Designing a minibinder for a helix-turn-helix protein

How can a small helical protein cover a surface where oily side chains lie beside positive charges? Burying nonpolar groups is generally favorable, but stripping water from a charge is costly unless something replaces it. The target that poses this problem is a DNA-binding helix-turn-helix protein from the Microgenomates group, possibly a single domain of it.

Target sequence: MRGNFYYKRLGGNIRKYRKKRDLSQEQLALLSGTDRSYLNEVELGKANPTIKFLHRVTKVLKIKLNNLIKSL

Starting binder, 93 residues: SEEEEEEDEAEAMKFIFELMLQEYNYLKKKGKGEKAKEELSKGVDIVKEEIKEFSNNVLDIVEDLVKGLFEFDPKVAKRMLKKIEEVKAENNQ

Co-folded model of the target and the binder:
């Protein structure tokens, strides 16, 4: 599964940057206009997020989309 | 190293394109062909923001990925190629 390895890395990066901003999953979900349960699935590498979802998250975290993916 | 950073950028772009096409295929499978095209266009617009700082080496890889979009939406692919050429021109100044 070509993307599965990257989904785990992506989720870990989201969690890392979220914690650096002192945000709970609930807070990040609220600020990015997304579902907290879905965000948890993404952070655990159990969901296949869309680029639109990731873009909304990166705007809250004040990072670029490429930084979220490449810095693993 | 600079080479390592370029490889990471290229790998990330390959993954981003996979995500866009995965969503496209998902929406097409659900009978939402017009929505699939709309979301692909939005994804490309996001990618256009991301490539502004890329070296020509990385842009060449992105160009190859964009060529794969022609079978999905030629209009979107052409728009992305135009942006890549603009960034390359700026890099060559």
């Amino acid at each position: 599964m070509r993307g599965n390895f990257y989904y785990k890395r992506l989720g870990g990066n989201i969690r890392k940057y979220r914690k650096k901003r002192d945000l709970s999953q609930e807070q990040l979900a609220l600020l990015s206009g997304t579902d907290r349960s879905y965000l948890n699935e993404v952070e655990l590498g159990k969901a296949n997020p869309t680029i639109k979802f990731l873009h909304r998250v990166t705007k809250v975290l004040k990072i670029k989309l490429n930084n979220l993916i490449k810095s693993l | 190293s600079e080479e390592e950073e370029e490889e990471d950028e290229a790998e990330a772009m390959k993954f981003i394109f996979e995500l866009m096409l995965q969503e496209y295929n998902y929406l097409k499978k659900k009978g939402k062909g017009e929505k699939a095209k709309e979301e692909l266009s939005k994804g490309v617009d996001i990618v256009k923001e991301e490539i502004k700082e890329f070296s020509n080496n990385v842009l060449d890889i992105v160009e190859d990925l964009v060529k794969g979009l022609f079978e999905f939406d030629p209009k979107v692919a052409k728009r992305m190629l135009k942006k890549i050429e603009e960034v390359k021109a700026e890099n060559n100044q």

Initially, the binder's first helix lies across target Tyr6, Tyr7, Leu10, Ile51, Leu65 and Ile69, while its second helix meets target Ile51, Lys52, His55 and the stretch from Lys64 to Asn66. All structures and outcomes here are model predictions, untested by experiment. Each variant is made from and compared with the reference, the best design so far.

1. What happens with Glu5Arg and Gly43Leu, given that binder Glu5 forms a salt bridge with target Lys70 and binder Gly43 grazes target Ile51? Predicted binding is far weaker, and the starting design remains the reference. The variant has no reliable placement on the target. Arginine may repel the lysine, and leucine may crowd a spot where the second helix passes close to the target.

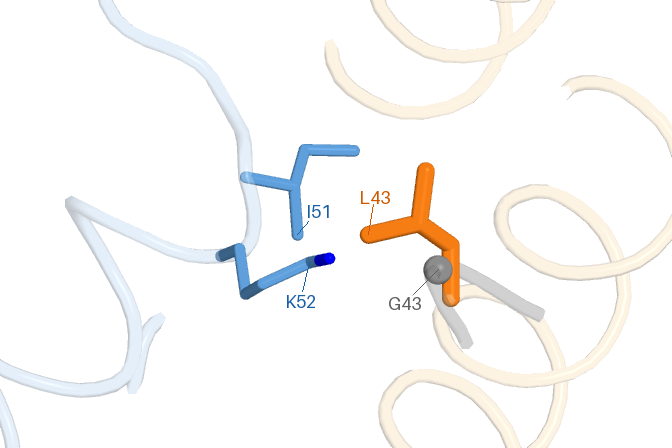
Gly43Leu beside target Ile51 and Lys52, with the old residue in gray, the new side chain in orange and target residues in blue. In every panel, a dashed line is a polar contact in that particular model; the text counts only contacts that most of the models share.

2. In the binder's first helix, Glu9 brushes target Asn66 and Gln22 hydrogen-bonds to target Tyr7, so what do Glu9Asp and Gln22Arg do? The modelled interaction gets stronger, and this variant becomes the reference. Asp9 hydrogen-bonds to target Asn66 and pairs with target Lys70. Arg22 keeps the bond to Tyr7 and also rests against target Asn48. Together these gains seem to outweigh a lost salt bridge between binder Glu18 and target Arg2.

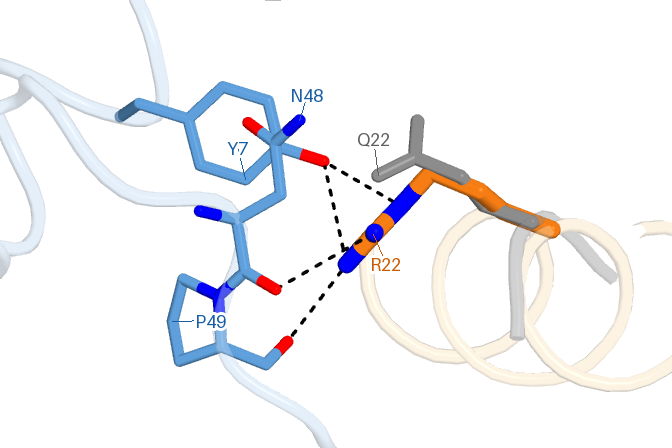
Gln22Arg with target Tyr7, Asn48 and Pro49.

3. How do Glu7Lys and Ile16Met fare, when binder Glu7 has no lasting target contact and binder Ile16 sits against target Ile51, Leu65 and Ile69? Predicted binding is improved, and both mutations are carried forward. Lys7 also stays clear of the target, while Met16 keeps isoleucine's partners and adds target Asn66. Binder Val47 now meets target Ile51 and binder Glu18 regains its salt bridge, though Asp9 loses its hydrogen bond. Flexible, unbranched methionine may fit this patch more closely, but its effect is not isolated.

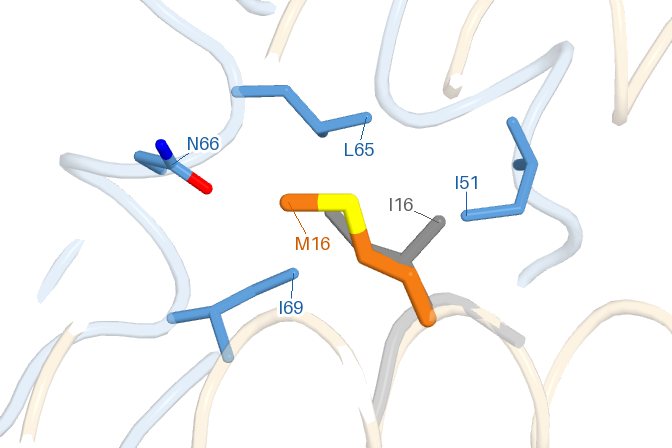
Ile16Met among target Ile51, Leu65, Asn66 and Ile69.

4. On the binder's second helix, Ile46 lies against target Ile51 and His55, and Glu50 hydrogen-bonds to the backbone of target Leu65 and Asn66. What follows from Ile46Met and Glu50Gln? The variant is predicted to bind much worse and is set aside. No convincing bound arrangement emerges. Neutral glutamine may hold backbone NH groups less firmly than a carboxylate does, and methionine may fit differently from isoleucine.

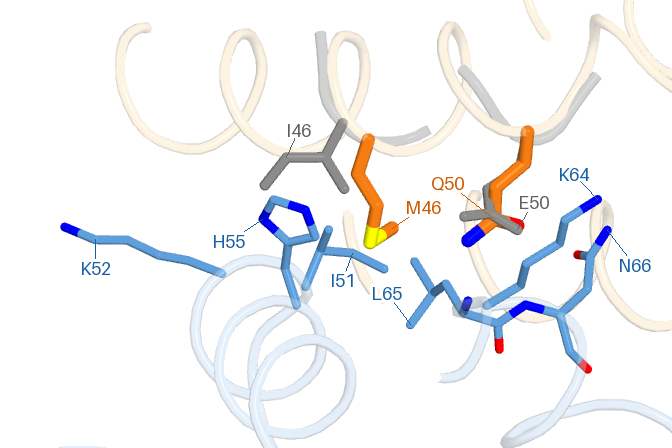
Ile46Met and Glu50Gln overlaid on the reference pose, near target Ile51, His55, Leu65 and Asn66.

5. Binder Met20 and Gly43 each lightly touch target Ile51, so what is the effect of Met20Phe and Gly43Ala? The predicted effect is strongly negative, and the reference stands. The binder shifts, leaving both new residues skimming target Tyr7, and loses its salt bridges to target Arg2 and Arg9. Added bulk near Ile51 may keep the helices from seating as before.

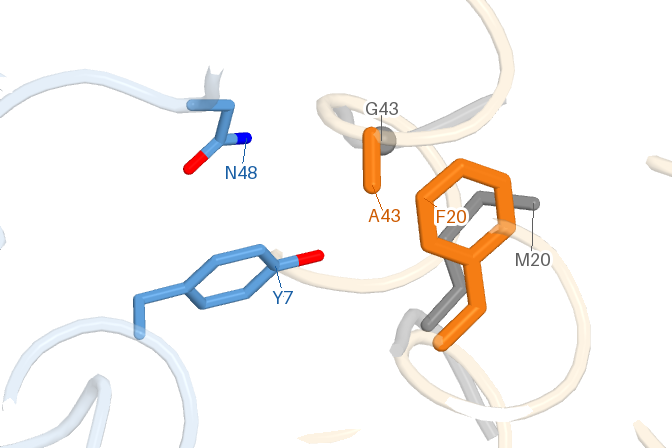
Met20Phe and Gly43Ala near target Tyr7 and Asn48, with the reference binder overlaid on the variant's pose.

6. What comes of Arg22Tyr and Phe54Thr, where binder Arg22 leans on target Asn48 and Phe54, in a binder loop, grazes target Asn66? The modelled interaction gets much weaker, so neither is kept. Tyr22 hardly reaches Asn48, and Thr54 makes no lasting contact. Polar contacts rearrange elsewhere, and binder Val47 leaves target Ile51. Looser packing at both mutated sites is a plausible cause.

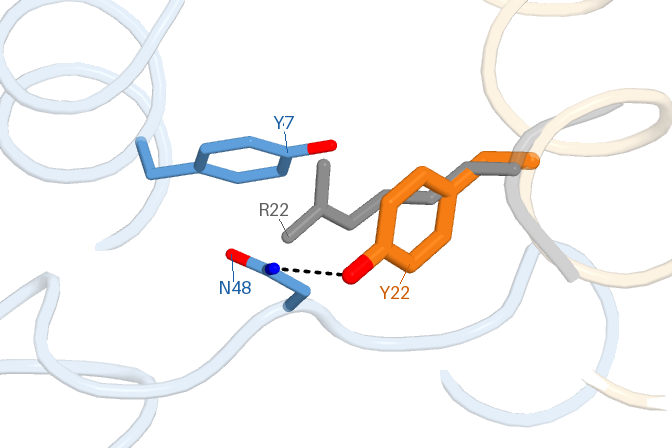
Arg22Tyr beside target Tyr7 and Asn48.

7. In the reference, binder Asp9 only just reaches target Lys70, while binder Ile46 covers target Ile51 and His55. How does the design respond to Asp9Glu and Ile46Trp? Predicted binding is greatly reduced, and the pair is dropped. The model cannot place this binder with confidence. Since the starting design accommodates Glu9, the large tryptophan ring is the likelier obstacle.

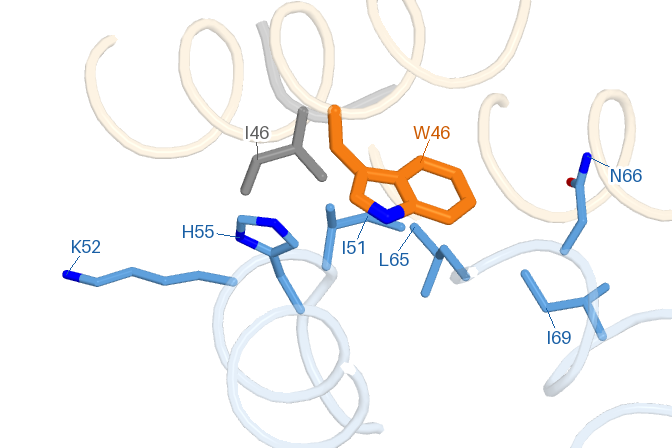
Ile46Trp overlaid on the reference pose, near target Ile51, Lys52, His55 and Leu65.

8. What do Phe15Leu and Glu23Tyr do, given that binder Phe15 nestles against target Tyr6, Tyr7 and Ile69 and binder Glu23 contacts target Thr50? Predicted binding is much weaker, leaving the reference in place. There is no dependable pose from which to read new contacts. Leucine may fail to replace the broad aromatic face beside the tyrosines, although the new ring at position 23 could also interfere.

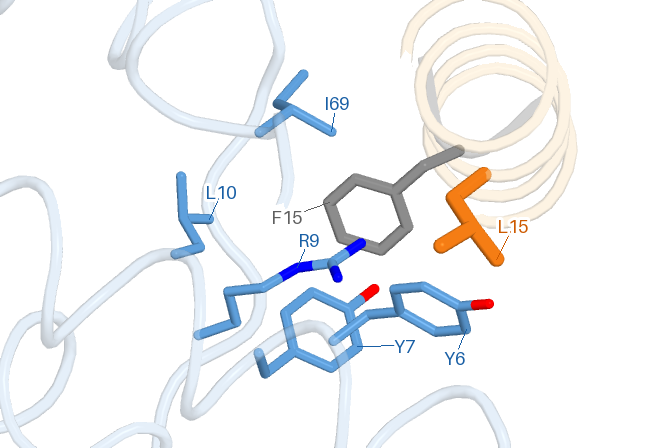
Phe15Leu overlaid on the reference pose, near target Tyr6, Tyr7, Leu10 and Ile69.

9. Binder Met16 spans target Ile51, Leu65, Asn66 and Ile69, and Glu53 in the binder's loop pairs with target Lys64. Where do Met16Ile and Glu53His lead? This variant is predicted to bind far worse and is discarded. Ile16 retains only Leu65 and Ile69, and His53 merely brushes Lys64. Reduced packing and the loss of a negative charge may both contribute.

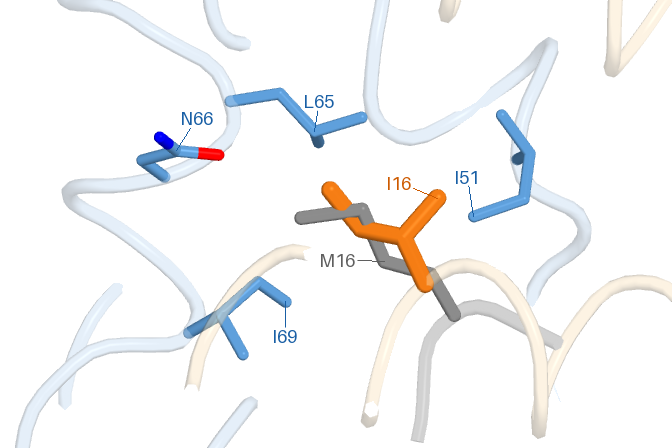
Met16Ile among target Ile51, Leu65, Asn66 and Ile69.

10. With binder Ala12 resting on target Ile69 and binder Ile46 on target Ile51 and His55, what results from Ala12Glu and Ile46Leu? The predicted effect is large and negative, so the reference is retained. No trustworthy complex is found. Pressing a carboxylate against a nonpolar side chain is probably costly, and leucine's different branching may add to the difficulty.

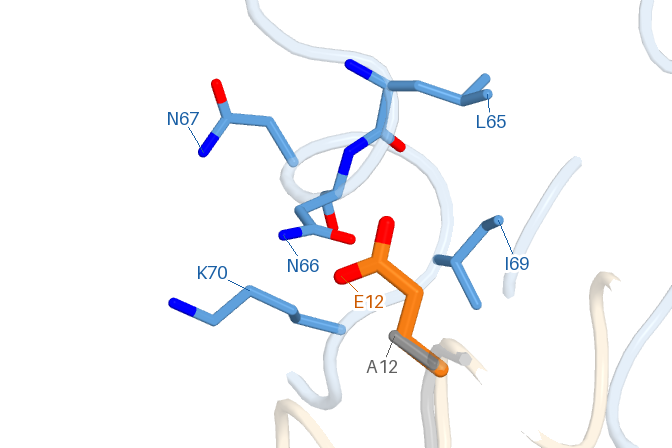
Ala12Glu overlaid on the reference pose, near target Asn66, Ile69 and Lys70.

11. How do Phe15Trp and Phe54Met affect a binder whose Phe15 contacts target Tyr6, Tyr7 and Ile69 and whose Phe54 skims target Asn66? The modelled interaction becomes far weaker, and neither mutation stays. Trp15 keeps the same partners, while Met54 has no stable contact. Binder Arg22 trades packing on target Asn48 for Tyr7, and binder Glu18 and Val47 lose their partners. The larger ring may nudge the helices, but these contacts do not fully explain so large a drop.

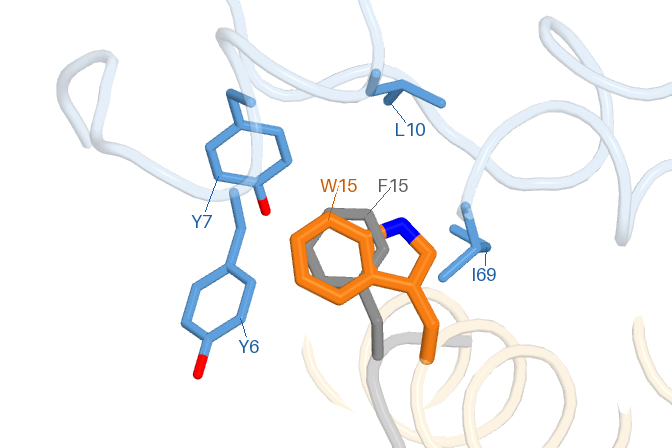
Phe15Trp with target Tyr6, Tyr7, Leu10 and Ile69.

12. Binder Asp8 hydrogen-bonds to target Ser71, and binder Phe15 again starts against target Tyr6, Tyr7 and Ile69. What about Asp8Ala with Phe15Tyr? Predicted binding is reduced, and the reference holds. Ala8 touches target Lys70, and Tyr15 adds target Leu10 to the ring's partners. However, salt bridges to target Arg2 and Arg9 disappear, as does the bond from binder Glu50 to the backbone of target Leu65. These polar losses may outweigh the added packing.

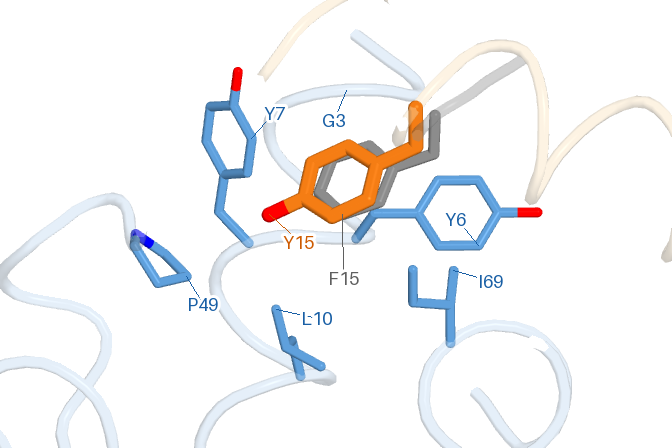
Phe15Tyr with target residues including Tyr6, Tyr7, Leu10 and Ile69.

13. What happens with Asp9Glu and Leu19Phe, where binder Asp9 grazes target Lys70 and binder Leu19 lies against target Tyr7 and Ile51? The variant is predicted to bind much worse and goes no further. Its position on the target is uncertain. Because Glu9 is tolerated in the starting design, suspicion falls mainly on phenylalanine, which may be too bulky for the middle of the interface.

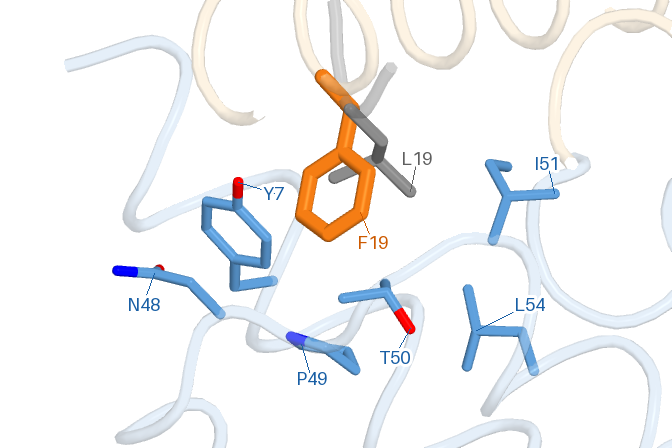
Leu19Phe overlaid on the reference pose, near target Tyr7, Pro49, Ile51 and Leu54.

14. Binder Ile46 meets target Ile51 and His55, and binder Glu53 forms a salt bridge with target Lys64. How do Ile46Leu and Glu53Ile fare? Predicted binding is far weaker, and both are left behind. Leu46 reaches the same partners, but Ile53 makes no lasting contact, and the binder shifts, losing salt bridges to target Arg2 and Arg9. The missing loop charge, the altered shape at position 46 or both could be responsible.

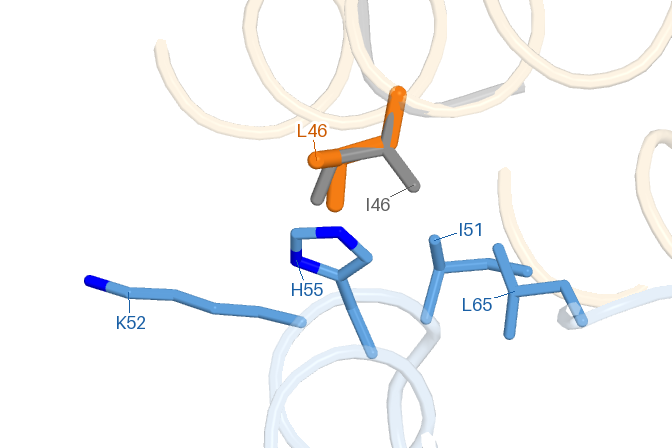
Ile46Leu with target Ile51, Lys52, His55 and Leu65.

15. What is the effect of Lys42Glu and Glu53Asp, when binder Lys42 sits close to target Lys52 and binder Glu53 pairs with target Lys64? The predicted effect is positive, making this variant the reference. Glu42 lies along Lys52 and forms a salt bridge with it, Asp53 preserves the bridge to Lys64, and binder Ile46 now touches Lys52 too. Turning repulsion into attraction is the likeliest explanation, though the shorter loop side chain may contribute.

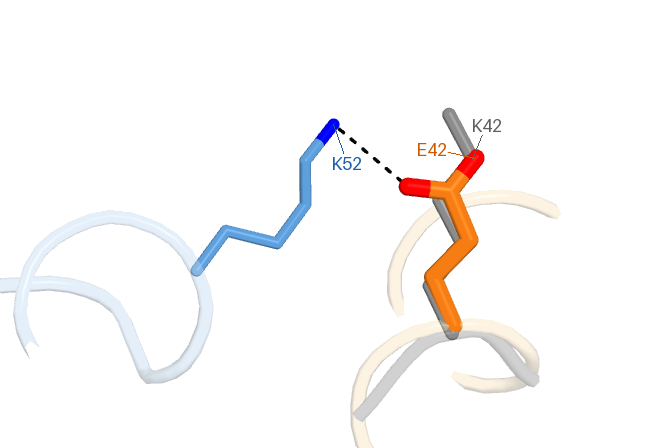
Lys42Glu beside target Lys52.

16. Binder Ala12 touches target Ile69, and binder Met16 contacts target Ile51, Leu65, Asn66 and Ile69. What follows from Ala12Trp and Met16Gln? The modelled interaction gets much weaker, and the reference is unchanged. Trp12 spreads over target Leu10, Pro49, Ile51, Leu54, Leu65 and Ile69, while Gln16 hydrogen-bonds to target Tyr7. The binder moves, breaking salt bridges to target Arg9 and Lys70. Tryptophan appears to take over methionine's patch at the expense of the surrounding fit.

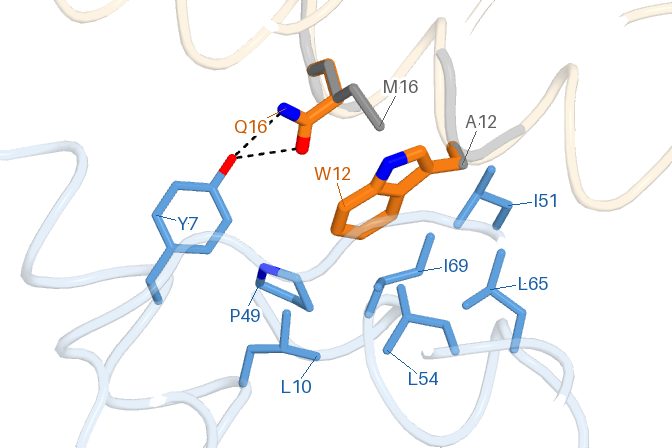
Ala12Trp and Met16Gln near target Tyr7, Ile51, Leu65 and Ile69, with the reference binder overlaid on the variant's pose.

17. What do Glu39Gly and Ile46Gln do, given that binder Glu39 pairs with target Lys52 and binder Ile46 rests on target Ile51, Lys52 and His55? Predicted binding is sharply reduced, so neither is adopted. The binder docks differently, with Gly39 making no steady contact and Gln46 hydrogen-bonding to the backbone of target Asn48 and Pro49. Removing both a charge and a nonpolar anchor probably frees the second helix from its former site.

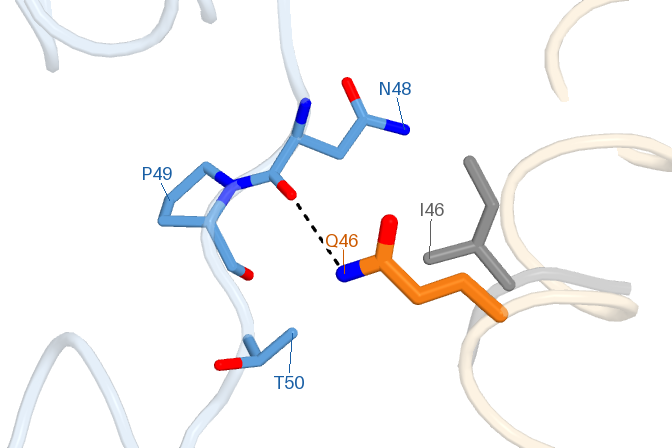
Ile46Gln near target Asn48, Pro49 and Thr50, with the reference binder overlaid on the variant's pose.

18. Binder Glu39 forms a salt bridge with target Lys52, whereas binder Val44 has no regular target partner. What comes of Glu39Phe and Val44Ile? This variant is predicted to bind far worse and is not kept. Phe39 settles against target Thr50 and Ile51, and Ile44 stays out of contact. Binder Leu19 loses its packing on Ile51, as does binder Glu42 on Lys52. The ring's new contacts apparently cannot repay the lost salt bridge and disturbed packing.

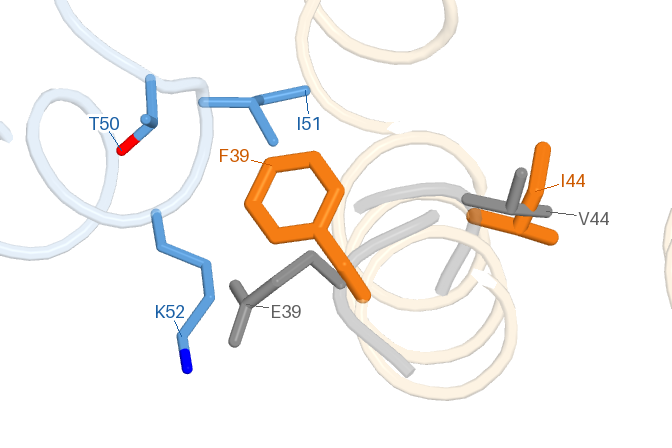
Glu39Phe and Val44Ile with target Thr50, Ile51 and Lys52.

The best design overall is variant 15, which carries Glu7Lys, Glu9Asp, Ile16Met, Gln22Arg, Lys42Glu and Glu53Asp. It is predicted to bind far better than the starting design, and its interface is modelled with confidence.

Final sequence: SEEEEEKDDAEAMKFMFELMLREYNYLKKKGKGEKAKEELSEGVDIVKEEIKDFSNNVLDIVEDLVKGLFEFDPKVAKRMLKKIEEVKAENNQ

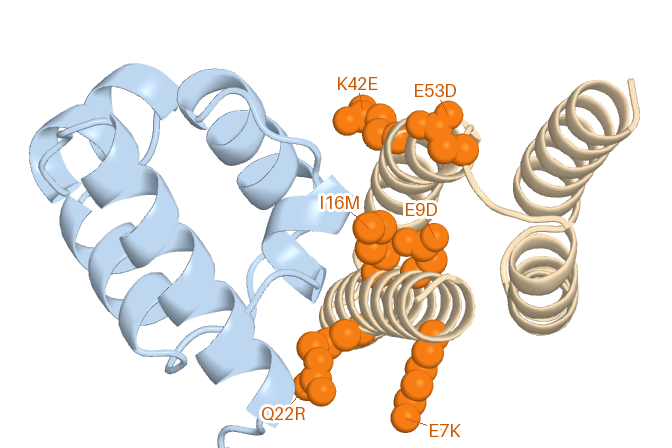
The whole final complex, with the target in pale blue, the binder in pale orange and side chains that differ from the start as orange spheres.

What does this target want from a binder? The predictions favor a closely fitted nonpolar center bordered by acidic side chains, although the paired mutations make each position's preference an inference. On the binder's first helix, that center uses small Ala12 against target Ile69, aromatic Phe15 against target Tyr6 and Tyr7, flexible Met16 across target Ile51, Leu65 and Ile69, and medium-sized Leu19 against target Tyr7 and Ile51. The second helix adds branched Ile46 and Val47 over target Ile51, with Gly43 leaving room nearby.

Around the center, the predictions favor binder carboxylates facing the target's positive charges: Asp9 at Lys70, Glu11 at Arg9, Glu39 and Glu42 at Lys52, and Asp53 at Lys64. Binder Glu50 holds the backbone of target Leu65 and Asn66, while the long, polar binder Arg22 reaches target Tyr7 and Asn48.

On the binder, the predictions argue against extra bulk at positions 12, 19, 20 and 43, against replacing Phe15 or Ile46 even with similar residues, against a positive charge at 42, and against removing the acids at 39, 50 and 53. New contacts at one residue are a poor guide when they come at the cost of the binder's overall seating and its salt bridges.